# Minibinder edits against a Streptomyces RidA family protein

The target was a RidA family protein from Streptomyces.

Target sequence: MTDSVRRLASENPWEESFGYSRAVELPTGLVLVSGCTSTVGGQISAGGPYEQAVTAFGVAIDALKELGLGREHVVRTRMYLTHARDVEDVGRAHKELFGEVRPAASMLIVSGFVDPSLVVEVEVEAYRGGAG

Starting binder sequence: SKEELEKIMKRLVKIMKKAFKIIMKASSDDIYASFLKTLVYEPLSDLHHDVIYALYKGETTEEELKFIKELADELEKLFNEEKKKYEESVKKQ

Here is the predicted structure of the unmutated complex.
């Protein structure tokens, strides 16, 4: 374990503007990944709620890979949706990605996101000792 | 058609961004910003989601497309009315 918190940045300019990181790793090996959406390189990927969820989780998993972790280290997911009728589509994306890993999970309906064209945002937490 | 739905989607996002910007800047107790949120932004979000569904998950009948266009027109009109009320309320402050 490290003696301090390790921070991962991304190319997202909002990180500097609002003072946050793409991910942080605690000395315990717990990794917290900031909320991810289907916005990649400043562009929202085309697609409905299933496609947005797959892309958003992909961004989160890519952040874990930069820290030497992967999907198998995920112990917690949170899925934020703007509309309840998308539960089945987003749940399917989650099962396809994490059905073997089986993290603790929450799915919540929210009133919206900063970019109104988004219908899904996700968070993940990983644990360096969690691949088992 | 798909082209018509994409045009409507872009139109809705444009209005939603304008409404969101006002809501974000308004005082937390400004009643007209609250009206803009509940009467305009939230129904726009629902309609935008219906358009996404139509584009990516299913077929849209001509009747459904007509309803979507009419509702988009209604919500844009309501946006302009509520935005004007908000702007007038700010001038009195």
């Amino acid at each position: 374990m490290t003696d301090s918190v390790r921070r991962l940045a991304s190319e997202n300019p909002w990180e500097e503007s609002f003072g946050y990181s793409r991910a942080v790793e605690l000395p315990t090996g717990l990794v917290l990944v900031s909320g991810c959406t289907s916005t990649v390189g400043g562009q929202i990927s085309a697609g409905g709620p299933y496609e947005q969820a797959v892309t958003a989780f992909g961004v989160a998993i890519d952040a874990l890979k930069e820290l030497g972790l992967g999907r198998e280290h995920v112990v917690r997911t949170r899925m934020y949706l703007t509309h309840a009728r998308d539960v089945e589509d987003v749940g399917r994306a989650h099962k396809e990605l994490f059905g073997e890993v089986r993290p603790a999970a929450s799915m919540l309906i929210v009133s919206g996101f900063v970019d109104p064209s988004l219908v899904v945002e996700v968070e993940v937490e990983a644990y360096r000792g969690g691949a088992g | 058609s798909k082209e018509e739905l994409e045009k409507i989607m872009k139109r809705l996002v444009k209005i939603m961004k304008k409404a969101f910007k006002i809501i974000m800047k308004a005082s937390s107790d400004d009643i007209y910003a609250s009206f803009l949120k509940t009467l305009v932004y939230e129904p726009l979000s629902d309609l935008h989601h219906d358009v996404i569904y139509a584009l990516y998950k299913g077929e849209t009948t001509e009747e459904e497309l007509k309803f979507i266009k009419e509702l988009a027109d209604e919500l844009e009109k309501l946006f302009n009315e509520e935005k004007k009320k908000y702007e007038e309320s700010v001038k009195k402050q």

None of these binders was made or assayed, and all structures and binding outcomes are computed predictions.

Trial 1. With p.Tyr53Glu in the binder's second helix, binding was predicted to be comparable to that of the starting design. Tyr53 had only grazed target Arg85 and Asp86, and the glutamate placed a negative charge near that of Asp86. The position was perhaps too peripheral for this repulsion to matter. The starting design remained the parent sequence, the best design so far and the basis for the next edit.

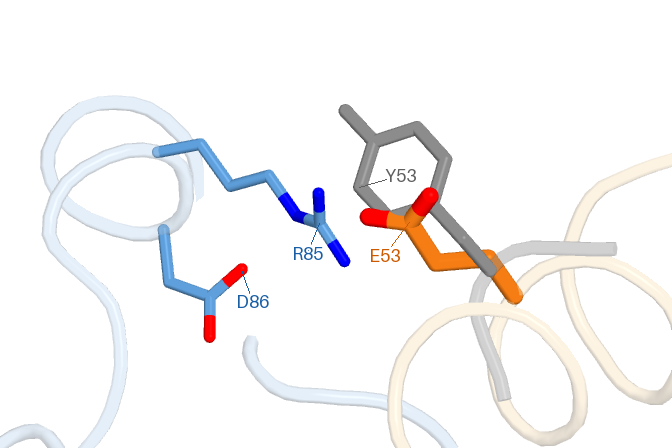
The p.Tyr53Glu edit, with the old side chain in gray, the new one in orange, and target Arg85 and Asp86 in blue. Dashes in these pictures mark polar contacts in a single prediction; the description keeps to bonds found in a majority of the models.

Trial 2. Against the parent sequence, the p.Val13Ile variant tied on predicted affinity and was not kept. Valine and isoleucine at this first-helix position both rested against target Ser117. Both are branched and hydrophobic, and the extra carbon apparently fitted without adding anything useful.

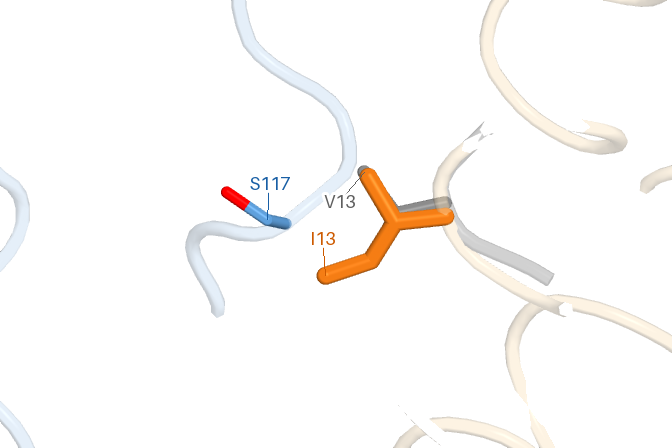
The p.Val13Ile edit beside target Ser117.

Trial 3. The p.Val13Phe variant was predicted to lose affinity and was discarded. Whereas valine had sat against target Ser117, this variant could not be placed reliably on the target. Since isoleucine had been tolerated, the aromatic ring may have exceeded the available space.

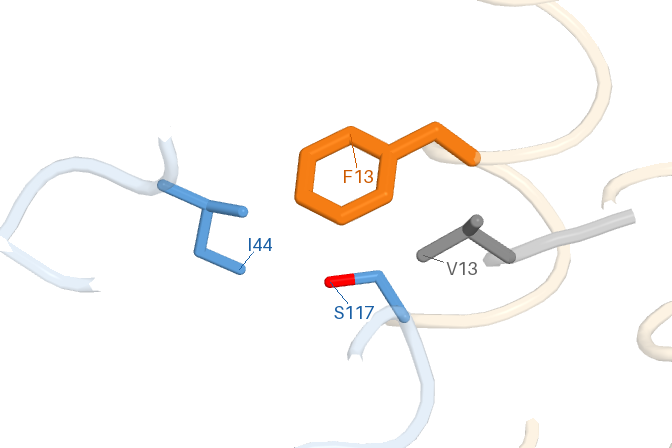
The p.Val13Phe edit with target Ile44 and Ser117.

Trial 4. When p.Ile52Phe was applied, modelled binding weakened, and the parent sequence stood. Ile52, in the binder's second helix, had lightly brushed target Gly47, Gly48, Pro49, Ser117 and Val119. The variant had no dependable bound arrangement, so crowding of these target residues by the rigid ring was only a possible explanation.

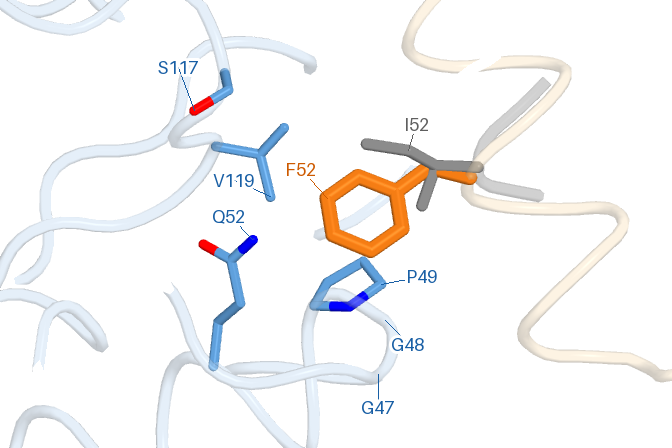
The p.Ile52Phe edit with target Gly47, Gly48, Pro49, Gln52, Ser117 and Val119.

Trial 5. With p.Ile52Trp, p.Tyr53Asp and p.Tyr56His together, binding was predicted to be poorer, and none was kept. Binder Ile52 and Tyr53 had made only glancing contacts, while Tyr56 had lain against target Gly47 and Gly48, whose lack of side chains lets a ring approach the backbone. The new contacts could not be assigned with confidence. A large aromatic at position 52 echoed trial 4, but any of the edits could have contributed.

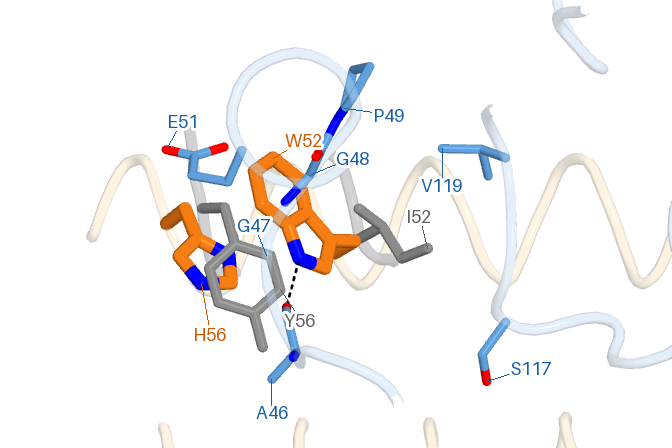
The p.Ile52Trp and p.Tyr56His edits with target Ala46 to Pro49, Glu51, Ser117 and Val119.

Trial 6. The p.Ile22Leu variant matched the parent sequence on computed affinity and was not adopted. Neither side chain at this first-helix position engaged the target consistently. Nearby, binder Phe20 lost its contact with target Val114 at no apparent cost.

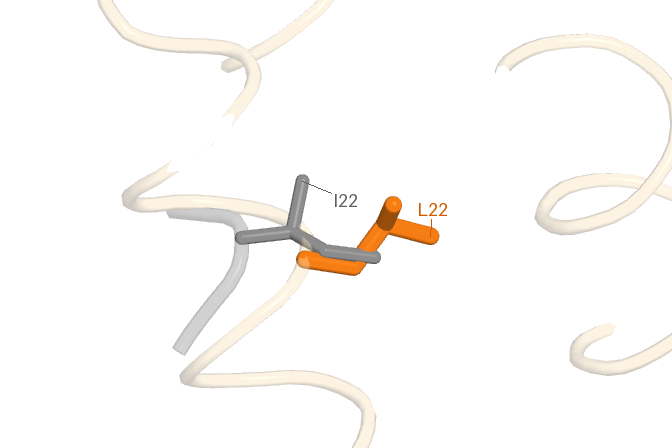
The p.Ile22Leu edit, with no target residue near enough to be drawn.

Trial 7. The p.His49Ser variant was predicted to gain affinity and became the parent sequence. His49, in the binder's second helix, had pressed against target His83, Arg85, Asp86 and Val119, with hydrogen bonds to Arg85 and Asp86. Serine retained only the contact with His83, so the contacts alone did not explain the gain. The smaller side chain may have relieved crowding or avoided the cost of burying a polar ring.

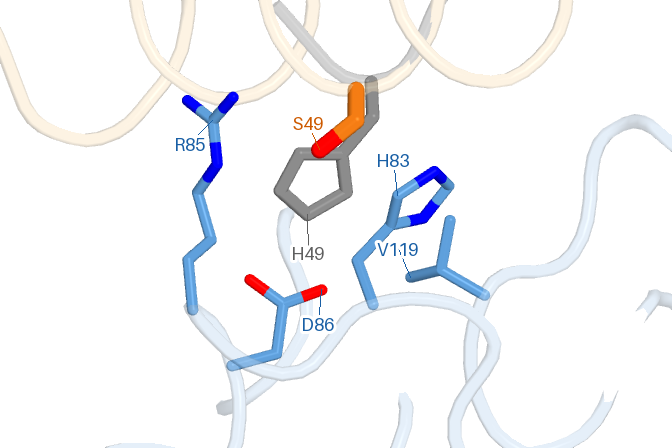
The p.His49Ser edit with target His83, Arg85, Asp86 and Val119.

Trial 8. When p.Asp46Asn, p.Tyr56Leu and p.Lys57Trp were applied, predicted binding weakened, and the set was dropped. Binder Asn46 preserved the aspartate's hydrogen bond to target His83. Leu56 gave up the tyrosine's packing against target Gly47 and Gly48, and Trp57 gave up the lysine's salt bridge to target Asp89, with neither finding a lasting replacement. Elsewhere, binder Lys17 gained a salt bridge to target Asp115, and binder Ser49 and Tyr53 engaged target Arg85. The losses plausibly outweighed these gains, though no edit was isolated.

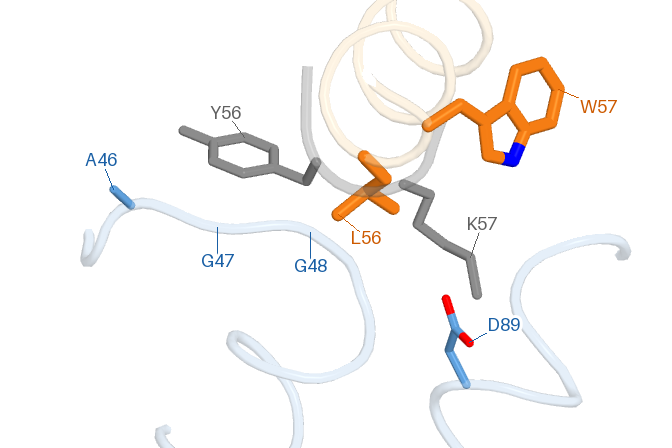
The p.Tyr56Leu and p.Lys57Trp edits with target Ala46, Gly47, Gly48 and Asp89.

Trial 9. With p.Phe20Gln in the first helix, binding was expected to be comparable, and the parent sequence was retained. Phenylalanine had leaned on target Val114, whereas glutamine hydrogen-bonded to the backbone of target Phe113 and lay against Pro116. An amide suits the exposed backbone of a loop, and the new contacts seemed an even trade for the hydrophobic one.

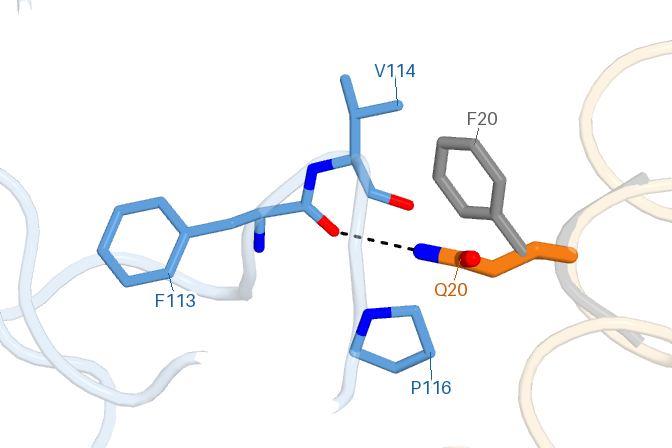
The p.Phe20Gln edit with target Phe113, Val114 and Pro116.

Trial 10. Against the parent sequence, the variant with p.Val13Pro, p.Lys17Arg and p.Tyr56Glu lost on predicted affinity and was set aside. Binder Pro13 lost the valine's contact with target Ser117 and only skimmed Pro116. Binder Arg17 kept the lysine's packing against Pro116 and added a salt bridge to target Asp115. Binder Glu56 left the target's glycine pair and brought a like charge near target Asp89, whose salt bridge to binder Lys57 disappeared, although binder Ser49 gained a hydrogen bond to target Arg85. Helix disruption by proline, lost packing and charge repulsion were all plausible causes.

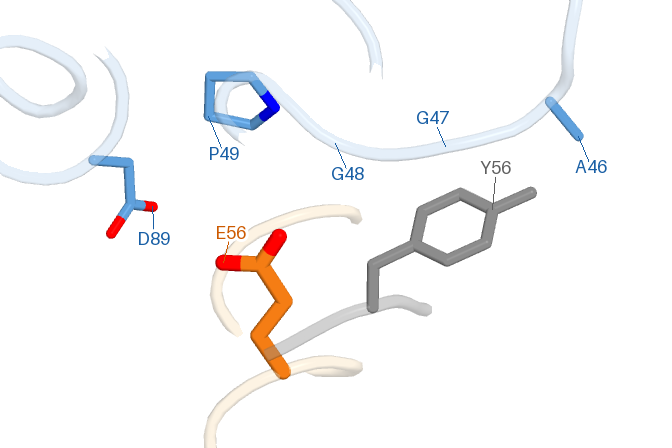
The p.Tyr56Glu edit with target Ala46 to Pro49 and Asp89.

Trial 11. The variant with p.Phe20Gln, p.Ile52Leu and p.Lys57Gly was predicted to gain affinity, and all three edits entered the parent sequence. Binder Gln20 again exchanged packing against target Val114 for a hydrogen bond to the Phe113 backbone and contact with Pro116. Leu52 settled against target Val119, which isoleucine had scarcely reached. Gly57 lost the lysine's salt bridge to target Asp89 but also removed a positive charge near target Arg92, and binder Ser49 gained a hydrogen bond to target Arg85. Because p.Phe20Gln alone had tied, the gain probably came from one of the other edits or from the combination.

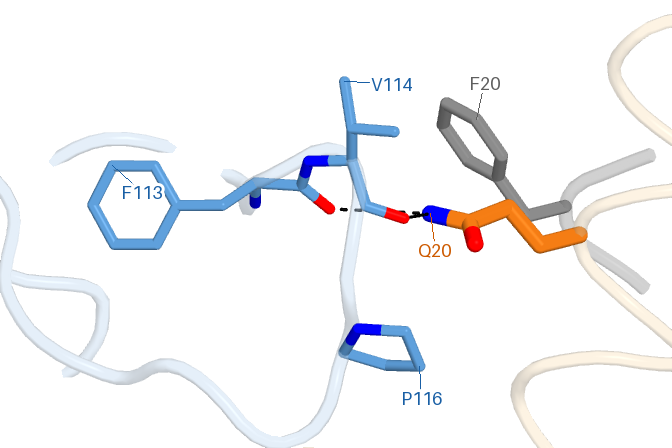
The p.Phe20Gln edit beside target Phe113, Val114 and Pro116.

Trial 12. When p.Val13Pro, p.Gln20Met and p.Ser49Met were applied, modelled binding weakened greatly, and the variant was rejected. The old side chains had touched target Ser117, Pro116 and His83, respectively, with hydrogen bonds from binder Gln20 to the target's Phe113 backbone and from binder Ser49 to target Arg85. No trustworthy placement emerged for the variant. Proline may have distorted the first helix, and methionine may have been too large at position 49, but these effects could not be separated.

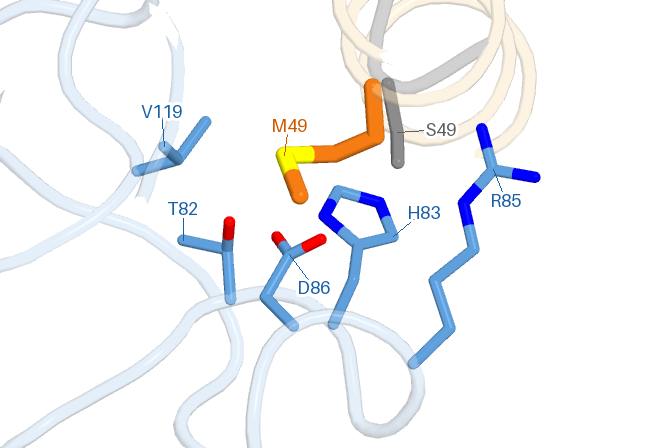
The p.Ser49Met edit, overlaid on the pose of the parent sequence, with target Thr82, His83, Arg85, Asp86 and Val119.

Trial 13. With p.Gln20Ile, binding was predicted to be comparable, so glutamine stayed. Isoleucine kept the contact with target Pro116 but could not hydrogen-bond to the Phe113 backbone. Together with trial 9, this suggested that position 20 could meet the loop through either polar or nonpolar contacts.

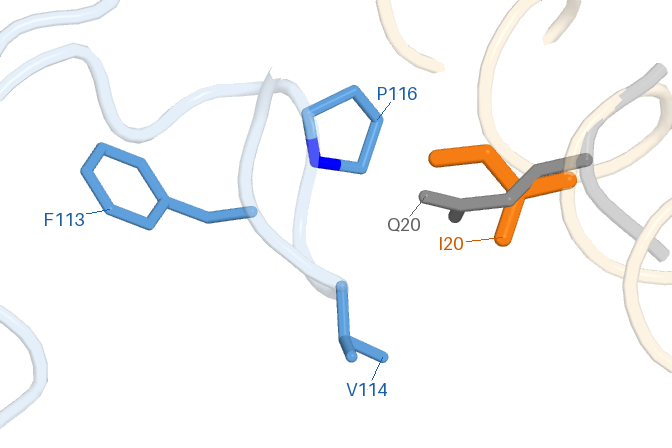
The p.Gln20Ile edit with target Phe113, Val114 and Pro116.

Trial 14. Against the parent sequence, the variant with p.Tyr32Glu, p.Leu39Glu and p.Ser49His lost heavily on computed affinity and was not kept. Binder positions 32 and 39 had no persistent target contact before or after. His49 touched target His83, Arg85 and Asp86, replacing the serine's hydrogen bond to Arg85 with one to Asp86, while binder Ser45 lost its hydrogen bonds to His83. The result agreed with the preference for serine in trial 7, although the glutamates might also have destabilized the binder's fold.

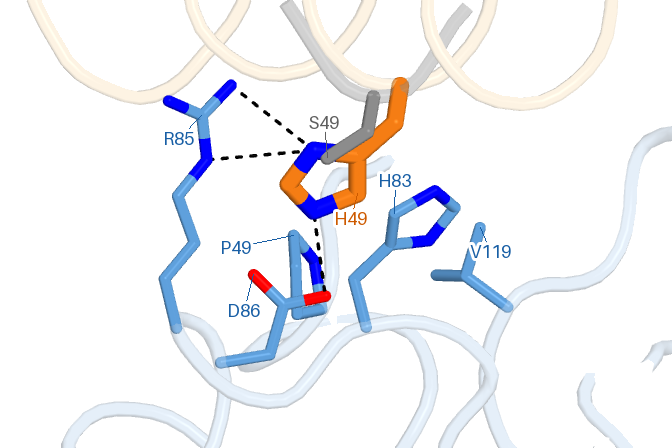
The p.Ser49His edit with target Pro49, His83, Arg85, Asp86 and Val119.

Trial 15. The variant with p.Val13Gly, p.Asp46Asn and p.Tyr53Phe was predicted to lose a great deal of affinity and was discarded. Binder Gly13 no longer reached target Ser117. Asn46 lost the hydrogen bond to target His83 and only grazed His83 and Arg85, although the same edit had preserved that bond in trial 8. Neither ring at binder position 53 made steady contact. Glycine may have loosened the first helix as well as removing packing, but its share of the loss was unknown.

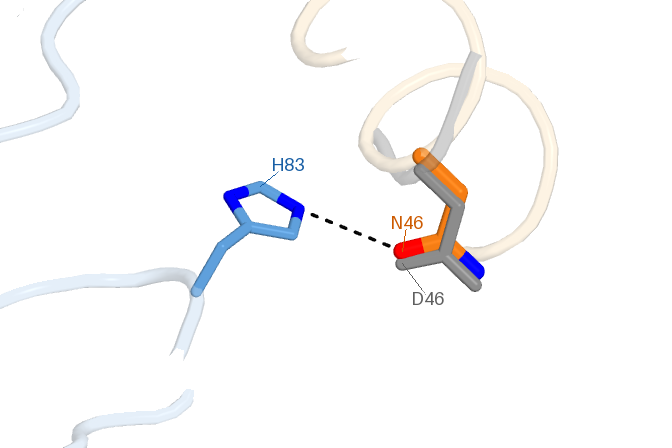
The p.Asp46Asn edit beside target His83.

Trial 16. When p.Asp50Pro was applied, predicted binding weakened, and aspartate was retained. Binder Asp50 had formed a salt bridge with Arg85, on a target helix, whereas proline merely rested against it. The lost charge pair and the strain of a proline within the binder's second helix could each have accounted for the result.

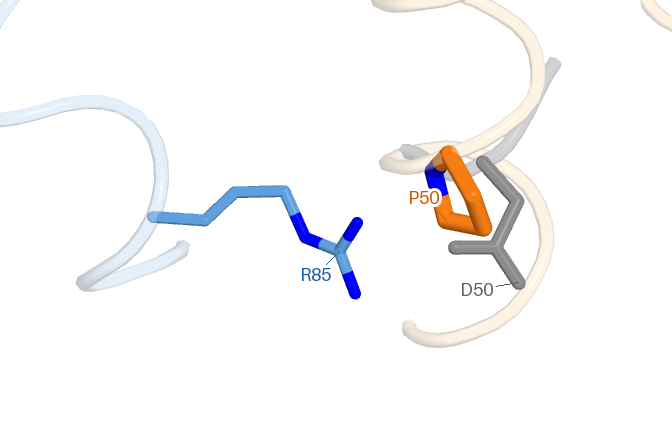
The p.Asp50Pro edit beside target Arg85.

Trial 17. With p.Met9Gln, p.Ser45Lys and p.Lys83Ala, binding was predicted to be better, and the variant became the parent sequence. Binder position 45 kept its backbone hydrogen bond to target His83, while the serine's side-chain bond to His83 gave way to one from lysine to the backbone of target Ser111. Gln9 lightly touched target Ser117, where methionine had made no regular contact, and position 83, in the binder's third helix, had no steady contact either way. Lysine's longer reach to a loop backbone was a plausible contributor, but none of the edits was tried alone.

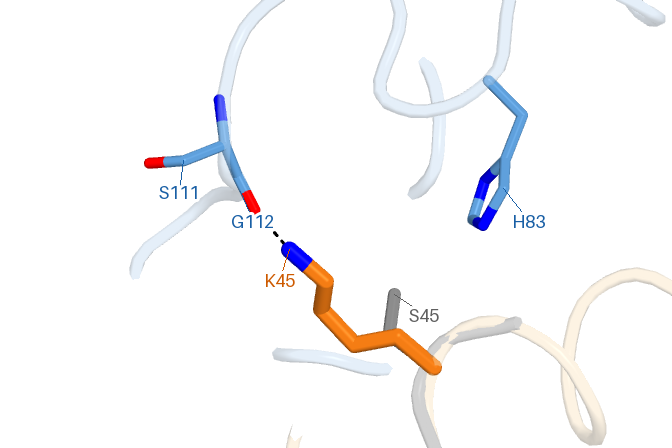
The p.Ser45Lys edit with target His83, Ser111 and Gly112.

Trial 18. Against the parent sequence, the p.Phe79Tyr variant tied on predicted affinity and was not adopted. Neither ring at this third-helix position maintained contact with the target, so the added hydroxyl presumably had nothing to offer the interface.

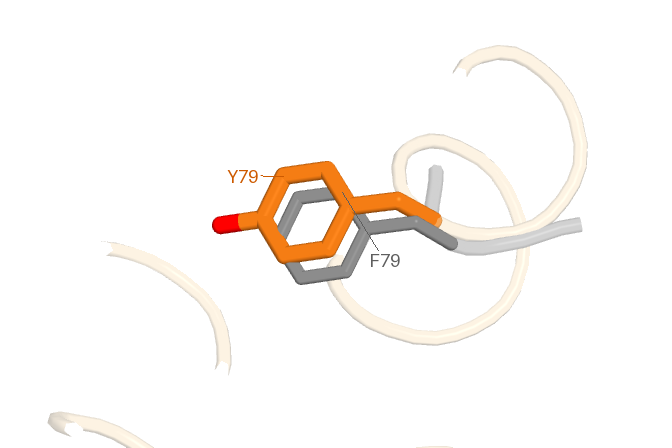
The p.Phe79Tyr edit, with no target residue close enough to be shown.

The best design overall came from trial 17 and carried p.Met9Gln, p.Phe20Gln, p.Ser45Lys, p.His49Ser, p.Ile52Leu, p.Lys57Gly and p.Lys83Ala. It was predicted to bind far better than the starting design, with moderate confidence in the modelled interface.

Final binder sequence: SKEELEKIQKRLVKIMKKAQKIIMKASSDDIYASFLKTLVYEPLKDLHSDVLYALYGGETTEEELKFIKELADELEKLFNEEAKKYEESVKKQ

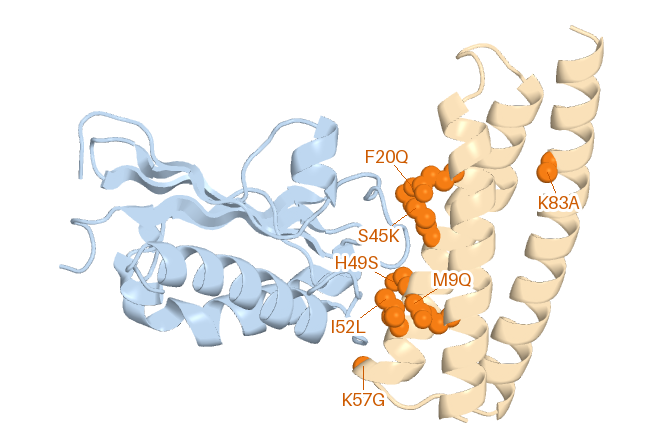
The whole final complex, with the target in pale blue, the binder in pale orange, and side chains that differ from the start as orange spheres.

The predictions favored a binder whose first helix lay along the target loop from Phe113 to Ser117. Binder position 13 suited a modest branched side chain, valine or isoleucine, against target Ser117. Binder Met16 and Lys17 covered target Pro116, and the lysine also paired with target Asp115. Position 20 was permissive: glutamine bonded to the backbone of target Phe113 and Val114 in the final design, but phenylalanine and isoleucine had served about equally well.

On the second helix, the predictions favored a small serine at position 49 beside target His83 and an acidic Asp50 opposite target Arg85. The best design also had hydrogen bonds from binder Lys45 and Asp46 to target His83, and from Lys45 to the backbone of target Ser111. Its packing came from binder His48 on target Ser117, binder Leu52 on target Val119, and the ring of binder Tyr56 on target Gly47 and Gly48. Support for the residues at binder positions 45, 46 and 56, and for leucine at 52, came only from combined edits, and Met16 and His48 were never varied.

The predictions disfavored phenylalanine at binder positions 13 and 52, histidine at 49, and proline at 50. Combined edits argued less directly against proline or glycine at 13, methionine at 49, tryptophan at 52, and the replacement of Tyr56.